# A nanobody on the strand-and-helix face of an FkbM family methyltransferase

The surface at issue here is one face of an FkbM family methyltransferase from the TACK group of archaea, possibly one domain of a longer protein. It combines three kinds of terrain. A strand running from Ile86 to Val93 alternates greasy and charged residues. Nearby helices present a row of acids, Glu54, Glu58 and Glu61. Loops add aromatic residues such as Phe9, Phe30 and Tyr100. More acids, Asp33, Asp132 and Glu134, lie around the loop that holds Gly28 and Phe30.

The binder is a nanobody, a single antibody domain that reaches its target mainly through three loops, CDR1, CDR2 and CDR3. Everything below, structures and binding effects alike, was computed; none of these proteins was made or tested. Residues are numbered sequentially along each chain as shown, not by an antibody scheme.

Target sequence: MHWTIYEAFDYGEYKSLSVKDRVVVDVGAFVGDSAIYFALKGADKVIALEPHPEAYKEMLENIRLNKLENVIVPINAGLASRRGKICIERVDVERTIGTYHRPSSDGEIIALCLGELINKYGIDSNGALKLDCEGCEYDVILNDYAHVKLFDEIILECHSNVGGKPSELLKVLSRDYRCKIVKKHERTWTIHCVRK

Starting binder: QVQLVESGGGVVQAGGSLRLSCAASGSTSGIFKMAWYRQAPGNVRRLVAAIGVFSGTPNYEDSVRGRFTISRDNAENTVSLQMNSLKPEDTAIYYCNVIRFRRSRSRIYESWGQGTQVTVSS

Each round swapped one or two binder residues in the best design so far, called the reference.

## The middle of CDR3

The first round made the swap R103D, in the middle of CDR3, turning a positive side chain into a negative one. It was predicted to be neutral, and the reference stayed as it was. Neither version could be placed on the target with any confidence, so there were no contacts from which to explain the result.

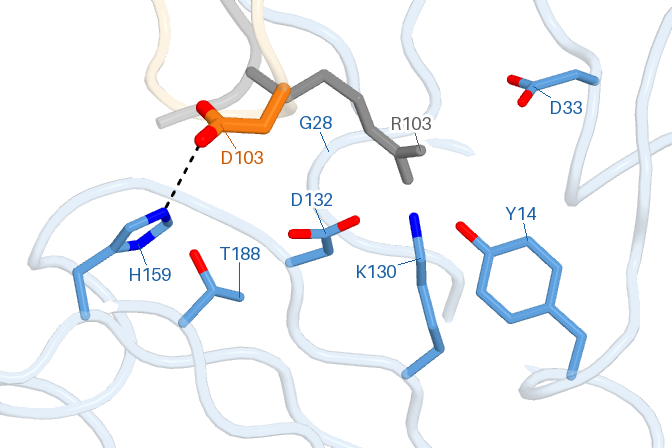
Close-up of R103D, with the old side chain in gray, the new one in orange and target residues, including Tyr14, Asp33, Lys130 and Asp132, in blue. Only one of the repeated predictions is pictured each time, with dashes for its possible hydrogen bonds; the description keeps to bonds found in a majority of the models.

The next round tried R105Y, two positions further along CDR3, replacing a charged side chain with an aromatic one. This swap too was predicted to be neutral, and the reference was kept. Again the model offered no trustworthy placement before or after, so the result says little about what position 105 prefers.

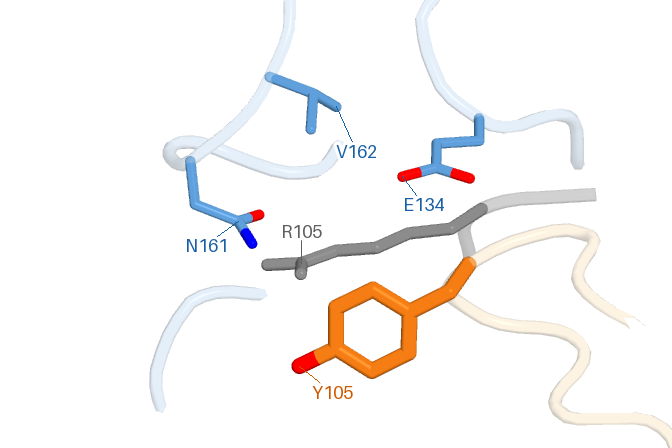
Close-up of R105Y with the target's Glu134, Asn161 and Val162.

Next came I99L, near the start of CDR3. The predicted effect was positive, and Leu99 was carried into the reference. No reliable contact could be assigned to Ile99, whereas Leu99 was modelled packing against the target's Glu54. Both side chains are greasy and equal in size, differing only in where they branch, and the contacts don't show why that mattered.

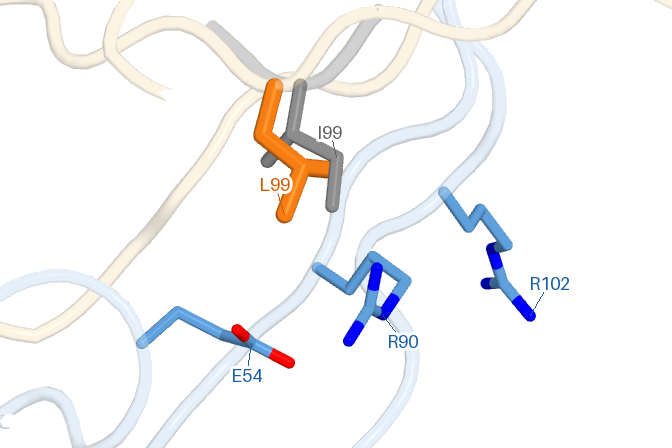
Close-up of I99L with the target's Glu54, Arg90 and Arg102.

S111G followed, at the far end of CDR3. It was predicted to be harmless but no improvement, so Ser111 stayed. The serine had made only slight contact with the target's Val93 and Glu94, and the glycine kept a light touch on Val93 alone. A side chain that contributes so little probably has little to lose.

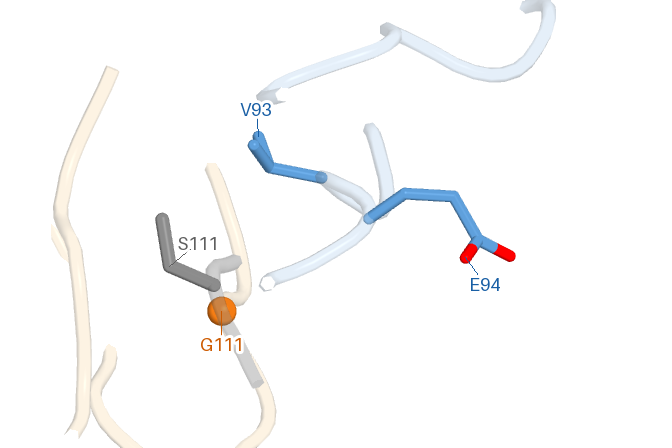
Close-up of S111G with the target's Val93 and Glu94.

Position 103 came up again with R103M, which exchanged the charge for a flexible, uncharged side chain. The swap was predicted to be strongly deleterious, and the arginine was retained. In the reference, Arg103 formed salt bridges with the target's Asp132 and Glu157; with Met103, no dependable placement remained. Methionine cannot pair with acids, which probably explains at least part of the loss.

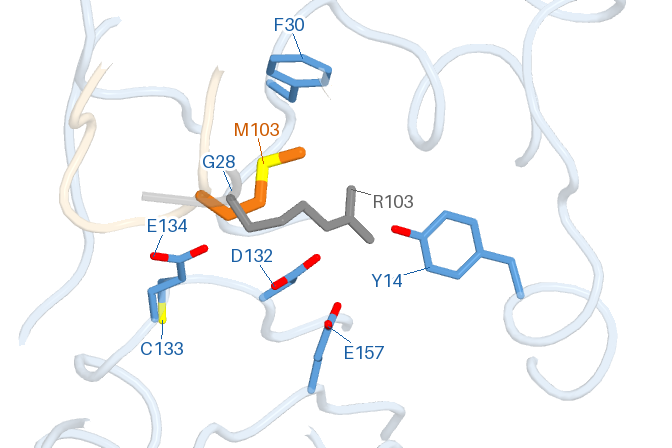
Close-up of R103M with the target's Tyr14, Phe30, Asp132, Glu134 and Glu157.

The following round made two swaps together, F101G + S104G, on either side of Arg102 and Arg103. The pair was predicted to be strongly beneficial and entered the reference. Phe101 had packed against the target's Phe30, while Ser104 had hydrogen-bonded to Glu134 through both its backbone and its side chain. Afterwards Gly101 only grazed Phe30, and Gly104 made backbone-to-backbone hydrogen bonds with Gly28 and Glu134. Meanwhile the binder's Arg103 gained packing on Tyr14, Phe30 and Asp33. One plausible reading is that the smaller residues left Arg103 more room, but the round cannot say which glycine mattered more.

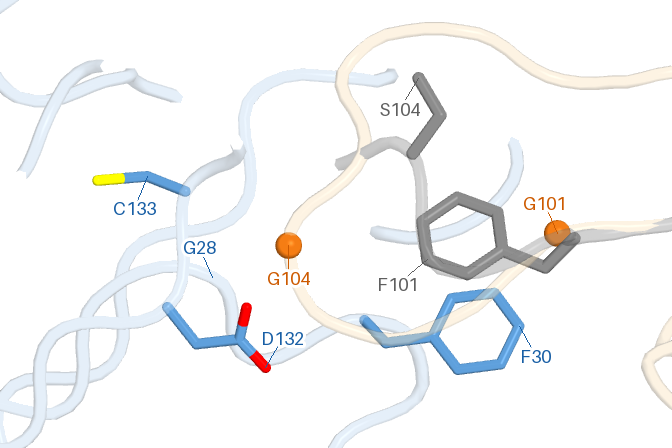
Close-up of F101G + S104G, the old binder laid onto the new pose, with the target's Gly28, Phe30, Asp132 and Cys133.

## CDR1 and CDR2 over the acidic helices

Attention moved to CDR1 with F32Y, which adds a single hydroxyl to an aromatic ring. The predicted effect was strongly negative, so Phe32 stayed. The phenylalanine packed against the target's Phe30, Val31, Glu54, Ala55 and Glu58; the tyrosine kept all of these except Ala55. Elsewhere, the binder's Lys33 gained a salt bridge with Glu58, but Phe54 lost its packing on Phe9, Ser55 its hydrogen bond to Glu58, and Arg103 its hydrogen bond to Tyr14. The added polar group may sit poorly in this largely greasy contact, though so large a predicted loss is not fully explained by it.

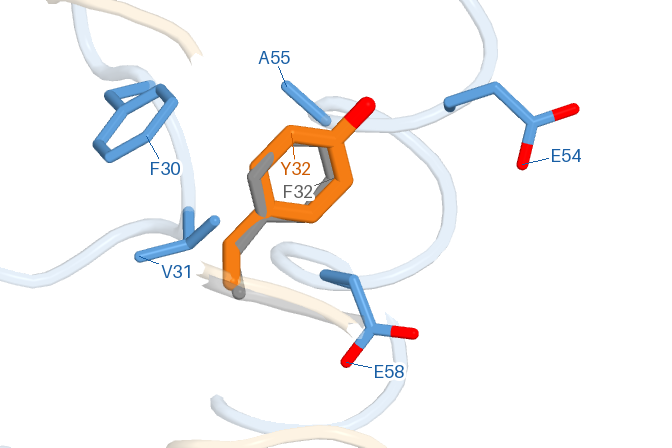
Close-up of F32Y with the target's Phe30, Val31, Glu54, Ala55 and Glu58.

S55K, in CDR2, put a long positive side chain opposite the acidic helix. It was predicted to be strongly harmful, and the serine was kept. Ser55 had hydrogen-bonded to the target's Glu58 and packed against Glu61, while Lys55 made no lasting contact. The binder's Thr57 also lost its packing on Glu61, and Phe54 exchanged Ala8 and Phe9 for Asn62. Arg103 did gain a salt bridge with Asp132. Opposite charges alone evidently did not secure a contact here; the lysine may simply be too large for the serine's place.

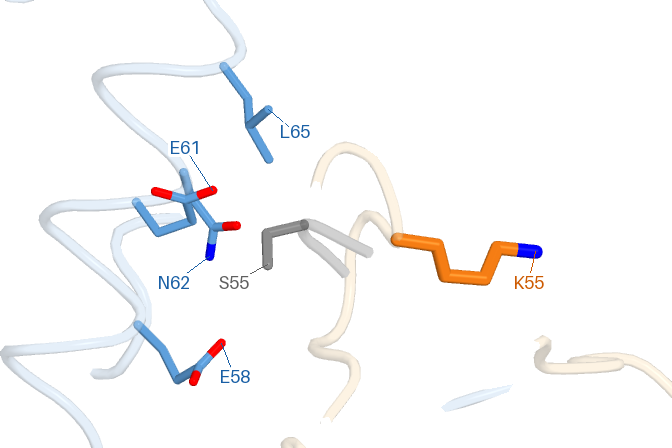
Close-up of S55K with the target's Glu58, Glu61, Asn62 and Leu65.

## From Glu54 to the strand, and back to CDR2

L99Y returned to the start of CDR3 with a larger, aromatic side chain. The swap was predicted to be deleterious, and Leu99 remained. Tyr99 still packed against the target's Glu54 and added the target's Ser104, but the whole binder shifted. Its Ser106 lost a backbone-to-backbone hydrogen bond with Glu89, Ile108 its packing on Glu54, and Gln1 its packing on Gly98. New contacts, including a salt bridge from Lys33 to Glu58, did not make up for this in the prediction. The bulk of the tyrosine probably forced the shift.

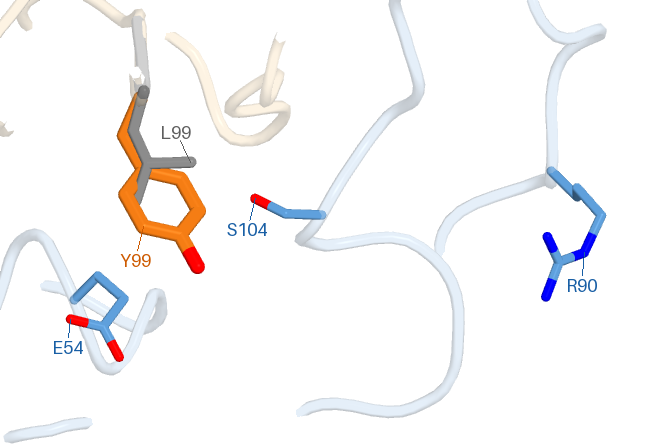
Close-up of L99Y with the target's Glu54, Arg90 and Ser104.

Y109T then shortened a side chain in the later part of CDR3, beside the strand. Its predicted effect was negative, and the reference held. Tyr109 had packed against the target's Val91, Val93 and Tyr100, whereas Thr109 only brushed Val91. Ser106 again lost its backbone hydrogen bond with Glu89, and Arg107 lost its packing on the same residue. Threonine has no ring and much less surface, which fits the lost packing.

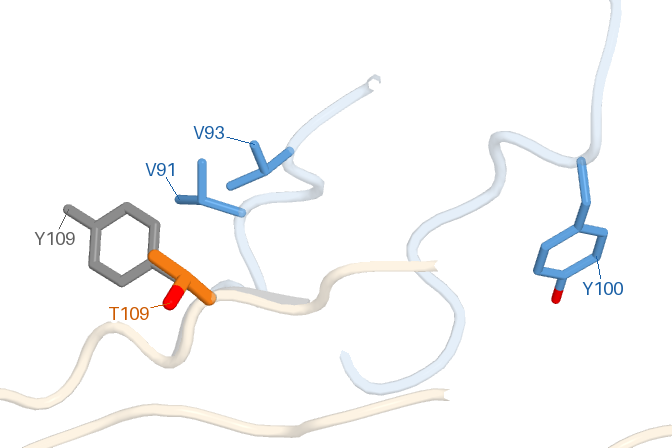
Close-up of Y109T with the target's Val91, Val93 and Tyr100.

In CDR2, F54Y made the same chemical change as F32Y had in CDR1. Here it was predicted to be neutral, and the reference was unchanged. Both side chains packed against the target's Ile5, Ala8, Phe9 and Val31. The aromatic ring appears to do the work, with the hydroxyl neither helping nor hurting.

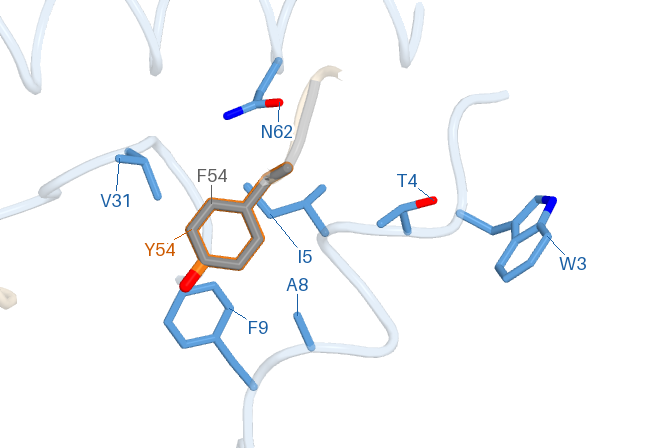
Close-up of F54Y with the target's Ile5, Ala8, Phe9, Val31 and Asn62.

I108A trimmed another CDR3 side chain next to the strand. It was predicted to be harmful, so the isoleucine stayed. Ile108 had packed against the target's His52, Glu54 and Arg90; Ala108 kept only His52. The backbone hydrogen bonds with Glu89 and Val91 survived, since they don't depend on the side chain. Arg103 gained a salt bridge with Asp132 but gave up one with Glu13. Lost greasy surface is the likeliest cause of the predicted decline.

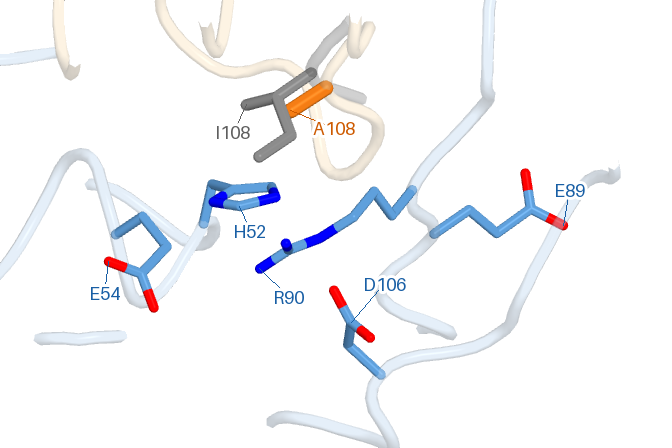
Close-up of I108A with the target's His52, Glu54, Glu89 and Arg90.

## The CDR3 arginines and their neighbors

R105S replaced a long positive side chain with a small polar one. The predicted effect was positive, and Ser105 joined the reference. That is surprising at first sight, because Arg105 had both packed against the target's Glu134 and formed a salt bridge with it, while Ser105 made only light contact with Glu50, Pro51, His52 and Glu134. However, the binder's Arg102 now packed against Glu134, and Arg103 against Gly28 and Asp132, although Arg103 lost its salt bridge with Glu13. Perhaps the smaller residue let its neighbors settle better; the contacts alone don't settle the matter.

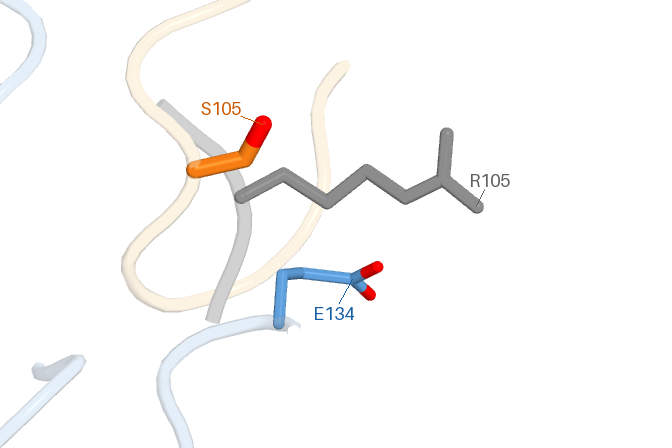
Close-up of R105S with the target's Glu134.

A paired round, R103I + Y109F, removed a charge at one position and a hydroxyl at the other. Together the swaps were predicted to be deleterious, and neither was adopted. Arg103 had formed salt bridges with the target's Asp33 and Asp132, hydrogen bonds to Tyr14 and Ser34, and packing on Gly28, Phe30 and Asp132. Ile103 kept only the packing on Phe30 and Asp132. Phe109 still packed against Val91 and Tyr100, and added Val93. The lost charge pairing at 103 is the more obvious suspect, but this round could not separate the two swaps.

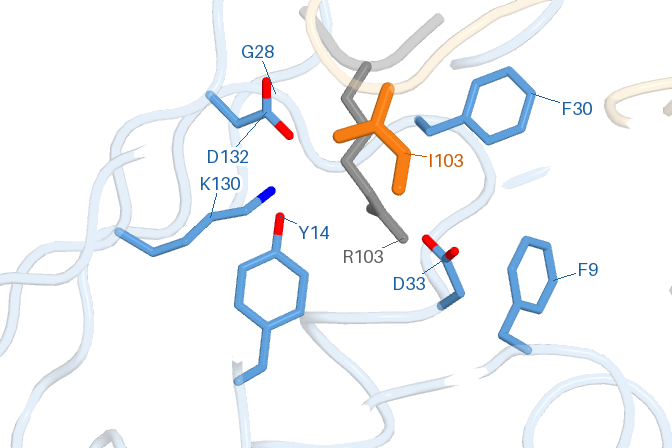
Close-up of R103I, from the round R103I + Y109F, with the target's Tyr14, Phe30, Asp33, Lys130 and Asp132.

The next pair was G104K + E110S, one swap in the middle of CDR3 and one near its end. The combined predicted effect was strongly negative, and the reference stood. Lys104 gained a salt bridge with the target's Glu157 and packed against Asp132, Glu134 and His159, but Gly104's backbone hydrogen bond to Glu50 was gone. At 110, the serine kept the backbone hydrogen bonds with Val91 and Val93 and gained one to Asp92, yet gave up the glutamate's salt bridge with Arg90. Arg102 and Arg103 also lost packing, on Glu134 and on Gly28 and Asp132 respectively. Losing the charge pair with Arg90 may have contributed, but the blame cannot be divided.

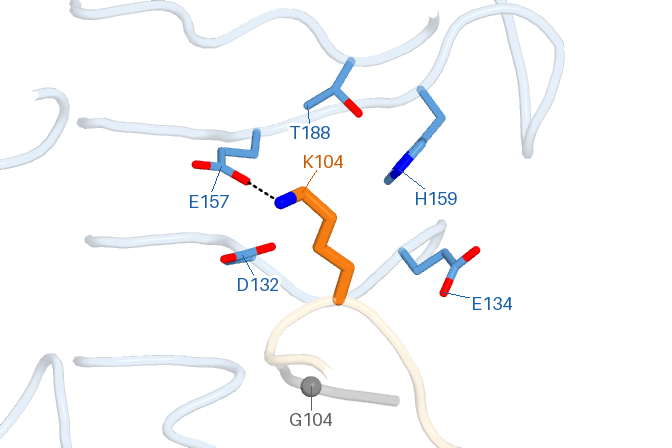
Close-up of G104K, from the round G104K + E110S, the old binder laid onto the new pose, with the target's Asp132, Glu134, Glu157 and His159.

R103I was then tried alone. It was predicted to be harmful, and Arg103 stayed. The side chain lost the same salt bridges and hydrogen bonds as in the earlier pair, as well as its packing on Gly28. It also escaped the like charge of the target's Lys130, but that was evidently no compensation. Isoleucine cannot pair with Asp33 or Asp132, the simplest reason for the predicted loss. R103I was thus enough by itself for a negative prediction, while the effect of Y109F remained unknown.

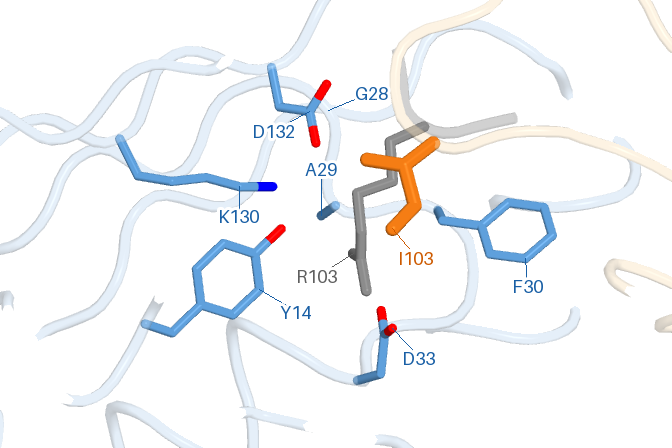
Close-up of R103I with the target's Tyr14, Phe30, Asp33, Lys130 and Asp132.

The overall best was therefore the reference carrying I99L, F101G, S104G and R105S. It was predicted to be strongly beneficial relative to the starting binder, and its modelled placement was confident.

Final binder: QVQLVESGGGVVQAGGSLRLSCAASGSTSGIFKMAWYRQAPGNVRRLVAAIGVFSGTPNYEDSVRGRFTISRDNAENTVSLQMNSLKPEDTAIYYCNVLRGRRGSSRIYESWGQGTQVTVSS

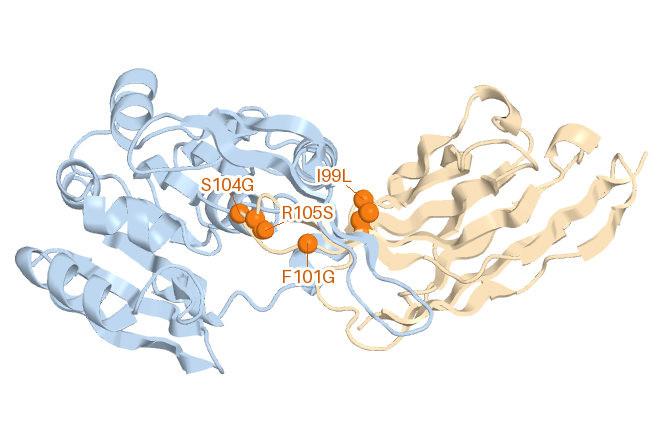
The whole final complex, with the target in pale blue, the binder in pale orange and the side chains that differ from the start as orange spheres.

## What this target wants from a binder

The predictions favor a positive, long-armed arginine at 103, set among the target's Asp33, Asp132, Tyr14 and Phe30. Methionine and isoleucine both fared worse there; the neutral aspartate result came before any reliable placement and carries little weight. Around that arginine, small residues look best: serine at 105, and probably glycine at 101 and 104, though those two were only adopted together.

Along the strand, the predictions favor a bulky greasy side chain at 108 and an aromatic one at 109, where tyrosine beat threonine and phenylalanine was never isolated. Glu110, paired with the target's Arg90, seems worth keeping, but it was not tested alone. Position 111 tolerated glycine.

Over the helices, they favor leucine at 99 rather than isoleucine or tyrosine, phenylalanine at 32 without an added hydroxyl, and either phenylalanine or tyrosine at 54. At 55 they favor a small serine that can hydrogen-bond to Glu58.

What to avoid, on these predictions, is removing the charge at 103, trimming the side chains that pack along the strand, or adding bulk at 55 and 99. An acidic patch does not by itself make every nearby position a good place for a lysine.